# Antibody variants against an ArsR-family transcriptional regulator

The target was an ArsR-family transcriptional regulator from Aeromonadales.

Target sequence, possibly a single domain: MNTLNIEEYTKIFSALGHPIRLNIACGLYRNGKCNVNTMSERLNISQALVSQHVKILKEAGIIEGKREGNIIWYSISSEKTKKLLSCVDLNLCNCK

Starting antibody Fv, numbered sequentially along each chain: VH: EVQLVESGAEVKKPGSSVKVSCKASGDSFSESAFSWVRQAPGQGLEWMGGIDLILDITNYAQKFQGRVTITADESTSTAYMELSSLRSEDTAVYYCARKVILWASPSPSAPKNHVWGQGTTVTVSS VL: QSALTQPASVSGSLGQSVTISCTGSSSNDLSGWIVSWYQQHPGKAPNLMIYDTFRPSGVSNRFSGSKSGNTASLTISGLQAEDEADYYCSSGAIFGKHVFGGGTKLTVL

Backbone model:
């Protein structure tokens, strides 16, 4: 039986508590899977910096990557995060 | 070929507002990010703000926060910038710029459609 | 006040190379950010010359971009008269913002 896990939610909020990472997570939630090249172009940051932020999101259990050829595709893997994002901003996320 | 056509020149009095339009041609309007950049006479380029249409996010330079509103209308493929409480120092050429970034594209990151409008001259005088 | 520092002017002779620098500030460090370069001839809209280190289709291979730490550089080789223009760097910034350098006037001698 799952109850409120303060440690797990603290890790999720900590990982999302950065403008770059919040944008990545919202984009994946709203539009589906994406790769580092597209994230780099949208956020105007280098692919190396995107990879650093993506690693933080992965280590928090928020996203997962699947390799298809030479490209890794990332998607939201955390149901708790999907629920949180659905309520964060009515204009950014589909809350209904 | 992608083109951006801005609205015509405007002469405004101090304290009024101006709304500049930027009509985009071509496909993928909803996957665009638009920026508004101004250039006062003899001066450099100054970023005012932009809109990311995929995420429906607007961002403004702190200098213009509270005076600038950036919007877009997908049905007419047009982006807008409205600047209120005009002053003489707002006299400038106002450019729109568009970048198309396809979500879930497998291609490398170099932008393929990064274009500027021709500029709209706004003159603020008494 | 520009967030990015460029020299006000640079000059070079026909056929030579010139490099224009763009240095971030304490509030906008360029490391980790994509830097773009724009060319602007008098009375014209700016034109994208370099995106990060990539050159858009239609831009001469005489133009190249590089970045080392907090400094980005635009190099123009084989200078031609038509290269005489103003050049601006730009960078992304936190919270989805953008900044421009103050611009550099290139004179071809």
């Amino acid at each position: 039986m799952n109850t409120l896990n303060i440690e797990e939610y603290t890790k999720i909020f900590s990982a999302l508590g950065h403008p770059i990472r919040l944008n990545i997570a919202c984009g994946l939630y709203r539009n589906g899977k994406c790769n580092v090249n597209t994230m780099s172009e949208r956020l105007n940051i280098s692919q190396a910096l995107v990879s650093q932020h993506v690693k933080i999101l992965k280590e928090a259990g928020i996203i997962e990557g699947k390799r298809e050829g030479n490209i890794i595709w990332y998607s939201i893997s955390s149901e708790k995060t999907k629920k949180l994002l659905s309520c964060v901003d009515l204009n950014l996320c589909n809350c209904k | 070929e992608v083109q951006l056509v801005e609205s015509g020149a405007e002469v405004k009095k101090p304290g009024s507002s101006v709304k500049v339009s930027c009509k985009a041609s071509g496909d993928s309007f909803s996957e665009s990010a638009f920026s508004w950049v101004r250039q006062a006479p003899g001066q450099g380029l100054e970023w005012m703000g932009g809109i990311d249409l995929i995420l429906d996010i607007t961002n403004y330079a702190q200098k213009f926060q509270g005076r600038v509103t950036i919007t877009a209308d997908e049905s007419t493929s047009t982006a807008y910038m409205e600047l209120s409480s005009l002053r003489s120092e707002d006299t400038a050429v106002y450019y729109c710029a568009r970048k198309v970034i396809l979500w879930a594209s497998p291609s490398p990151s170099a932008p393929k459609n990064h274009v500027w409008g021709q500029g709209t001259t706004v003159t603020v005088s008494s | 006040q520009s967030a990015l520092t460029q020299p006000a002017s640079v000059s070079g002779s026909l056929g030579q190379s010139v490099t224009i620098s763009c240095t971030g500030s304490s509030s906008n460090d360029l490391s980790g950010w994509i830097v773009s370069w724009y060319q602007q001839h008098p009375g014209k809209a700016p034109n994208l010359m370099i995106y990060d280190t990539f050159r858009p289709s239609g831009v001469s291979n005489r133009f190249s971009g590089s970045k080392s730490g907090n400094t980005a550089s635009l190099t123009i080789s084989g200078l031609q008269a038509e290269d005489e223009a103003d050049y601006y760097c730009s960078s992304g910034a936190i919270f989805g913002k953008h900044v421009f350098g103050g611009g550099t006037k290139l004179t071809v001698l």

All structures and binding outcomes here came from prediction, and none was measured.

## Light-chain glycine 32 to aspartate

Changing light-chain glycine 32 to aspartate, in CDR-L1, improved the modelled interface. Aspartate kept glycine's backbone-to-backbone hydrogen bond with target Ser46 and added packing against target Leu49. Backbone hydrogen bonds also appeared between light-chain Ser31 and target Ser46, and between heavy-chain Ser32 and target Arg42. Aspartate's particular shape or charge may have suited this loop. The variant became the running best.

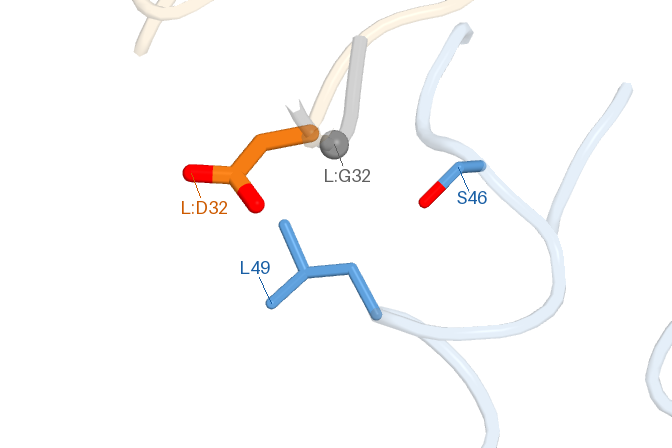
Light-chain glycine 32 to aspartate, with the old residue in gray, the new in orange, and target Ser46 and Leu49 in blue. Only one of the repeated predictions is pictured each time, with dashes for its possible hydrogen bonds; some don't hold up in repeat predictions, and the text doesn't count them.

## Heavy-chain isoleucine 57 to threonine and light-chain histidine 98 to arginine

Together, heavy-chain isoleucine 57 to threonine (CDR-H2) and light-chain histidine 98 to arginine (CDR-L3) improved the modelled interface. Threonine, like isoleucine, only grazed target Asn23. Histidine had packed against and hydrogen-bonded to target Asn44, which arginine scarcely reached. These contacts did not explain the gain, and neither replacement could be credited alone. Both were carried forward.

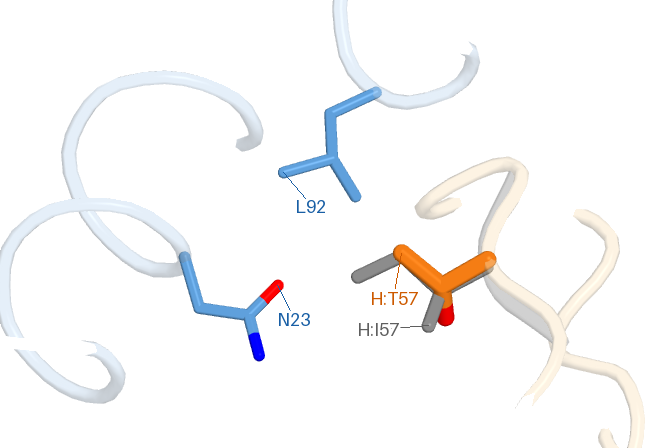
Heavy-chain isoleucine 57 to threonine, with target Asn23 and Leu92.

## Heavy-chain leucine 55 to glutamate and proline 106 to tyrosine

With heavy-chain leucine 55 to glutamate (CDR-H2) and proline 106 to tyrosine (CDR-H3), the modelled interface deteriorated sharply. Leucine had brushed target Asn23, Gly27, Arg30, Arg42 and Leu43, while proline had skimmed target Asn35, Ile71 and Trp73. The variant could not be placed reliably on the target. The added charge or the loss of proline's rigidity might have been responsible, and neither replacement was kept.

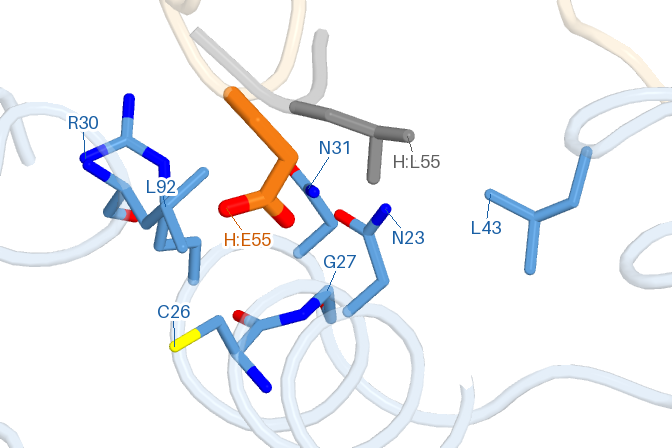
Heavy-chain leucine 55 to glutamate, overlaid on the earlier pose near target Asn23, Gly27, Arg30 and Leu43.

## Heavy-chain isoleucine 54 to leucine and light-chain phenylalanine 95 to methionine

Pairing heavy-chain isoleucine 54 to leucine (CDR-H2) with light-chain phenylalanine 95 to methionine (CDR-L3) left the modelled interface essentially unchanged. Leucine preserved the backbone hydrogen bond to target Asn31 and the packing against target Asn31 and Arg42. Methionine rested on target Pro19, as phenylalanine had. Both sites appeared to tolerate another hydrophobic side chain, but the running best was retained.

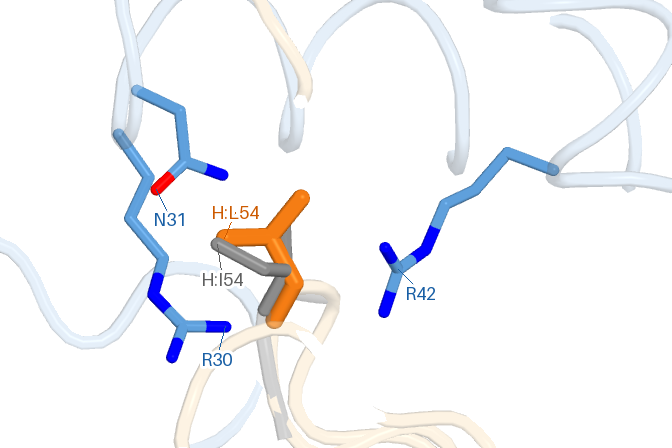
Heavy-chain isoleucine 54 to leucine, with target Arg30, Asn31 and Arg42.

## Heavy-chain tryptophan 103 to glutamine

Changing heavy-chain tryptophan 103 to glutamine, in CDR-H3, made the modelled interface deteriorate greatly. Tryptophan had lain against target Gly27, Leu28, Asn31 and Cys34 and hydrogen-bonded to the backbone of target Gly32. Glutamine instead met target Thr38 and Trp73, with a backbone hydrogen bond to target Asn35.

The loop gained contacts with target Ile71 and Asn37, but target Arg42 lost its salt bridge to heavy-chain Asp52 and its backbone hydrogen bonds with heavy-chain Glu31 and Ser32. This suggested that the indole ring helped seat the neighboring loops. Tryptophan stayed.

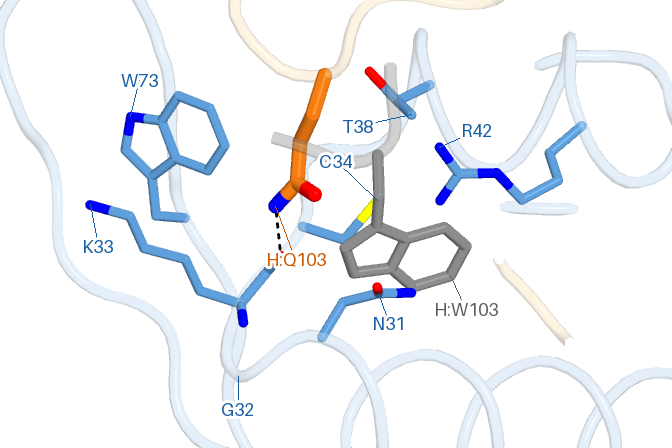
Heavy-chain tryptophan 103 to glutamine, with target Asn31 through Cys34, Thr38, Arg42 and Trp73.

## Heavy-chain isoleucine 101 to tryptophan

After the replacement of heavy-chain isoleucine 101 to tryptophan, in CDR-H3, the modelled interface deteriorated severely. Tryptophan retained the packing against target Glu41 and the backbone hydrogen bond to target Arg42, but no longer packed against that arginine. New contacts from heavy-chain Pro108 to target Asn37 and light-chain Arg98 to target Asn44 did not compensate. The smaller isoleucine, which was kept, probably fitted this helix better.

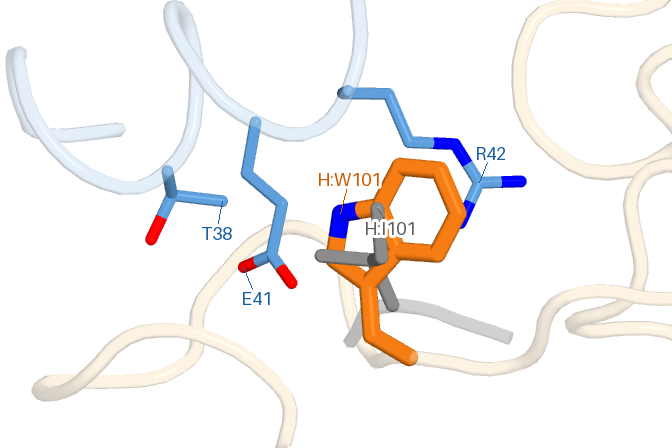
Heavy-chain isoleucine 101 to tryptophan, with target Thr38, Glu41 and Arg42.

## Heavy-chain tryptophan 103 to valine

Heavy-chain tryptophan 103 to valine brought a large deterioration in the modelled interface and was dropped. Valine lost tryptophan's contacts and only brushed target Asn35, Thr38 and Trp73. Backbone hydrogen bonds from heavy-chain Ser32 to target Arg42 and heavy-chain Ser105 to target Thr38 also disappeared. Hydrophobicity apparently was insufficient without the indole's reach and hydrogen-bond donor.

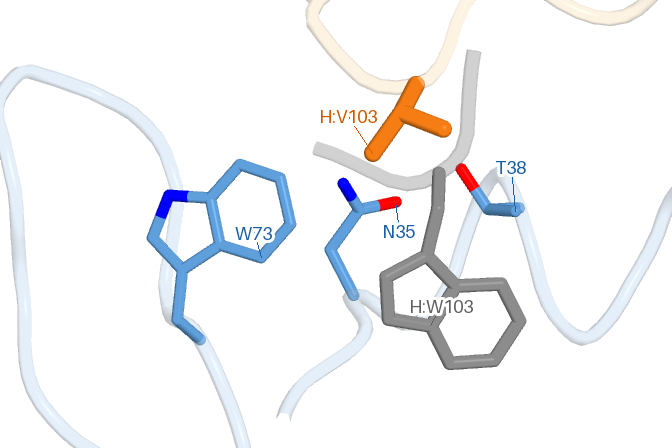
Heavy-chain tryptophan 103 to valine, with the old binder overlaid on the new pose near target Asn35, Thr38 and Trp73.

## Heavy-chain serine 105 to tyrosine

In the variant changing heavy-chain serine 105 to tyrosine, in CDR-H3, the modelled interface deteriorated steeply. Serine's backbone hydrogen bonds to target Asn35 and Thr38 gave way to glancing contact with those residues and target Trp73. Heavy-chain Ser32 also lost its bond to target Arg42. The bulky ring may have held the loop's backbone away from its partners, and serine was retained.

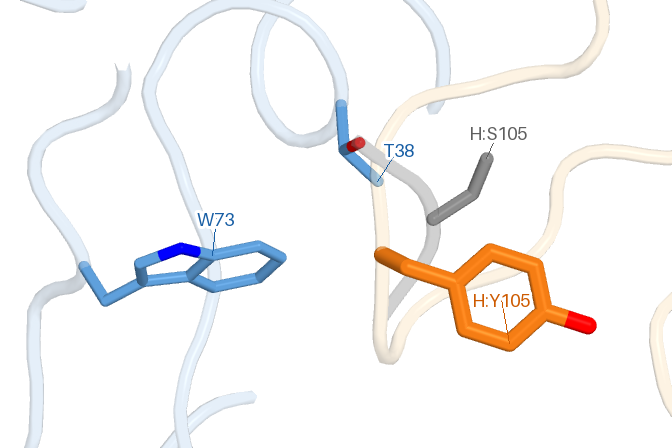
Heavy-chain serine 105 to tyrosine, with target Thr38 and Trp73.

## Heavy-chain aspartate 52 to tryptophan

On changing heavy-chain aspartate 52 to tryptophan, in CDR-H2, the modelled interface deteriorated greatly. Aspartate had formed a salt bridge with target Arg42, which a neutral ring cannot reproduce. No dependable binding geometry emerged, so lost charge and added bulk both remained plausible causes. The variant was set aside.

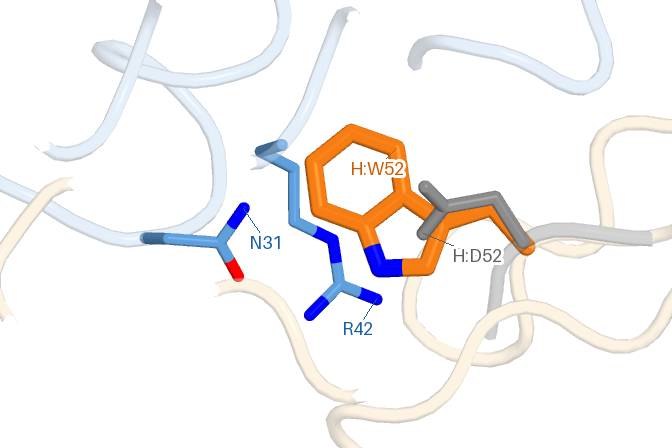
Heavy-chain aspartate 52 to tryptophan, overlaid on the earlier pose beside target Asn31 and Arg42.

## Light-chain arginine 98 to glycine

Light-chain arginine 98 to glycine caused the modelled interface to deteriorate sharply. Arginine had only grazed target Asn44, and glycine made no consistent target contact. So small a difference hardly explained the outcome, though glycine might have loosened CDR-L3 or left a gap within the antibody. Arginine stayed in the running best.

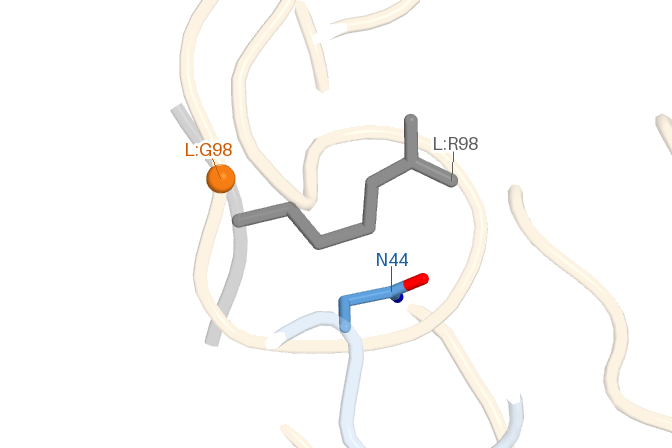
Light-chain arginine 98 to glycine, with target Asn44.

## Light-chain aspartate 32 to threonine

With light-chain aspartate 32 to threonine, the modelled interface deteriorated severely. Both residues made the backbone hydrogen bond with target Ser46 and packed against target Leu49, so the contacts offered no explanation. The lost charge may have mattered, or threonine's branching may have strained the loop. Aspartate was kept.

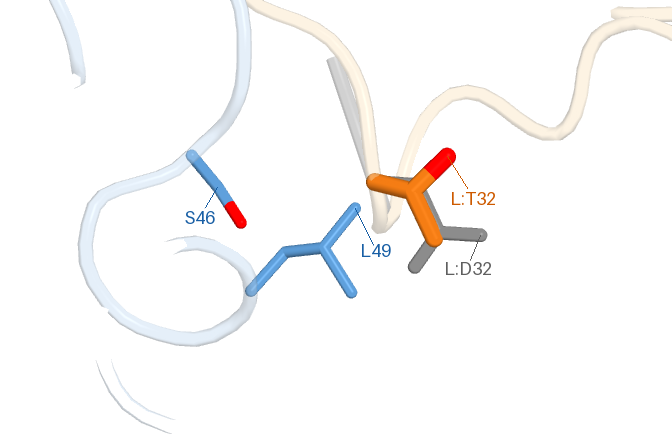
Light-chain aspartate 32 to threonine, with target Ser46 and Leu49.

## Heavy-chain glutamate 31 to asparagine and light-chain isoleucine 94 to glycine

Combining heavy-chain glutamate 31 to asparagine (CDR-H1) with light-chain isoleucine 94 to glycine (CDR-L3) produced a large deterioration in the modelled interface. Glutamate's backbone hydrogen bond to target Arg42 and isoleucine's packing against target Pro19 both vanished. Heavy-chain Ser32, Ile54 and Lys99 also lost hydrogen bonds to target Arg42, Asn31 and Asn44, respectively. Either replacement could have unsettled the wider interface, and both were discarded.

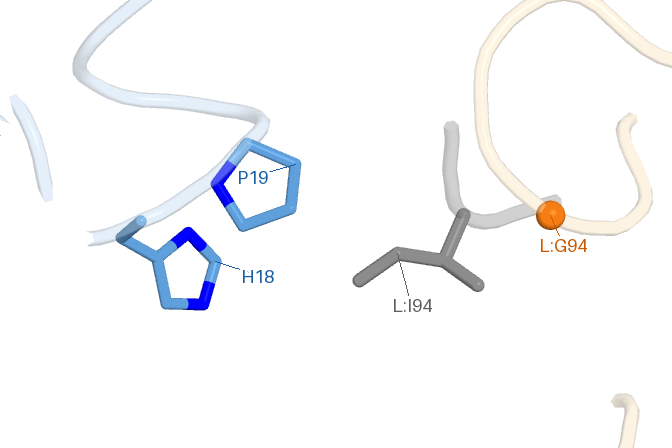
Light-chain isoleucine 94 to glycine, with target His18 and Pro19.

## Light-chain phenylalanine 54 to lysine

Changing light-chain phenylalanine 54 to lysine, in CDR-L2, improved the modelled interface and gave a new running best. Neither residue consistently touched the target. Elsewhere, heavy-chain Pro108 gained packing against target Asn37, while light-chain Tyr51 lost its packing against target Glu41. The benefit of trading an aromatic ring for a charged side chain was presumably indirect.

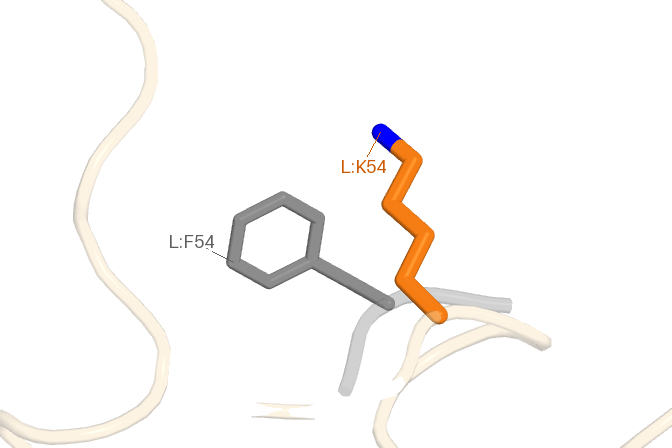
Light-chain phenylalanine 54 to lysine, with no target residue near enough to draw.

## Heavy-chain tryptophan 103 to asparagine

Heavy-chain tryptophan 103 to asparagine made the modelled interface deteriorate steeply and was not adopted. Asparagine kept the hydrogen bond to the backbone of target Lys33 and the packing against target Cys34, but lost target Gly27, Leu28, Asn31 and Gly32. As with glutamine, target Arg42 lost its bonds to heavy-chain Glu31, Ser32 and Asp52. An amide could supply a hydrogen bond, but seemingly could not stand in for the broad ring.

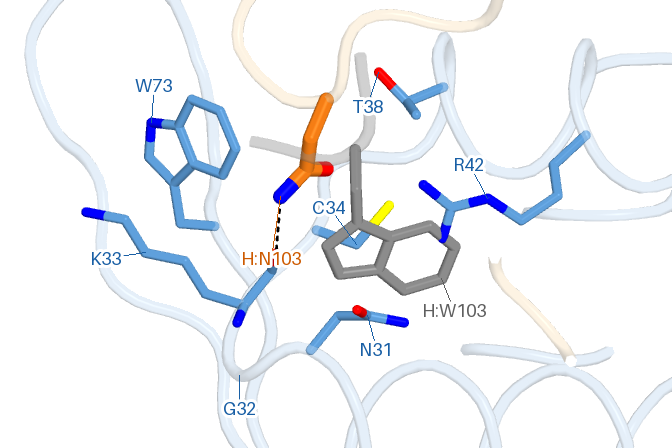
Heavy-chain tryptophan 103 to asparagine, with target Asn31 through Cys34, Thr38, Arg42 and Trp73.

## Heavy-chain alanine 104 to tyrosine

With heavy-chain alanine 104 to tyrosine, in CDR-H3, the modelled interface deteriorated. Both residues made only faint contact with target Lys33 and Trp73. The larger ring thus added no firm packing, though the contacts did not show why it was a handicap. Alanine was retained.

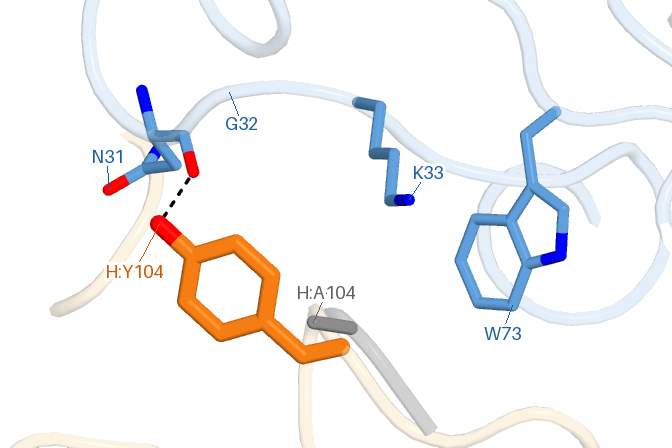
Heavy-chain alanine 104 to tyrosine, with target Asn31, Gly32, Lys33 and Trp73.

## The best design and what the predictions favored

The best design combined heavy-chain isoleucine 57 to threonine with light-chain glycine 32 to aspartate, phenylalanine 54 to lysine and histidine 98 to arginine. Its modelled interface was confidently predicted and greatly improved over the start.

Final sequence: VH: EVQLVESGAEVKKPGSSVKVSCKASGDSFSESAFSWVRQAPGQGLEWMGGIDLILDTTNYAQKFQGRVTITADESTSTAYMELSSLRSEDTAVYYCARKVILWASPSPSAPKNHVWGQGTTVTVSS VL: QSALTQPASVSGSLGQSVTISCTGSSSNDLSDWIVSWYQQHPGKAPNLMIYDTKRPSGVSNRFSGSKSGNTASLTISGLQAEDEADYYCSSGAIFGKRVFGGGTKLTVL

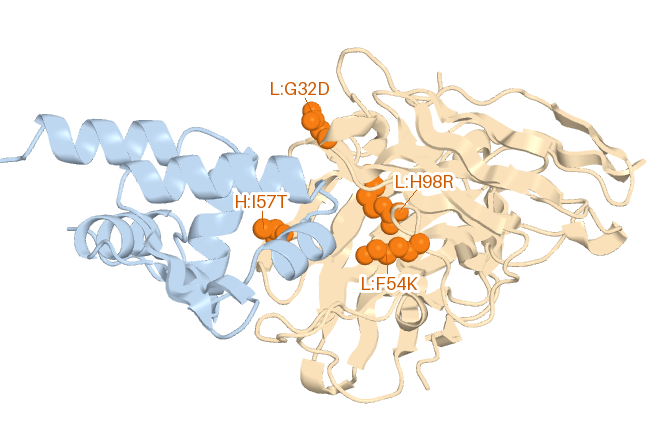
The final complex, with the target in pale blue, the binder in pale orange and side chains differing from the start as orange spheres.

The predictions favored a heavy chain that surrounded target Arg42, with acidic Asp52 for the salt bridge, aliphatic Ile101 for packing, and backbone hydrogen bonds from Glu31 and Ser32. They strongly preferred the large indole of heavy-chain Trp103 against the target stretch from Gly27 to Cys34, followed by small residues at 104 and 105.

In the light chain, they favored Asp32 beside target Ser46 and Leu49, hydrophobic residues at 94 and 95 over target Pro19, and Lys54 and Arg98 despite little or no direct contact. Light-chain Trp33 and Ile34 and heavy-chain Lys99 engaged the target's Asn44–Ile45 loop but were never varied. Hydrophobic exchanges at heavy-chain 54 and light-chain 95 were tolerated together.

The predictions argued against shrinking heavy-chain Trp103, placing large aromatics at heavy-chain 52, 101, 104 or 105, and using threonine at light-chain 32 or glycine at light-chain 98.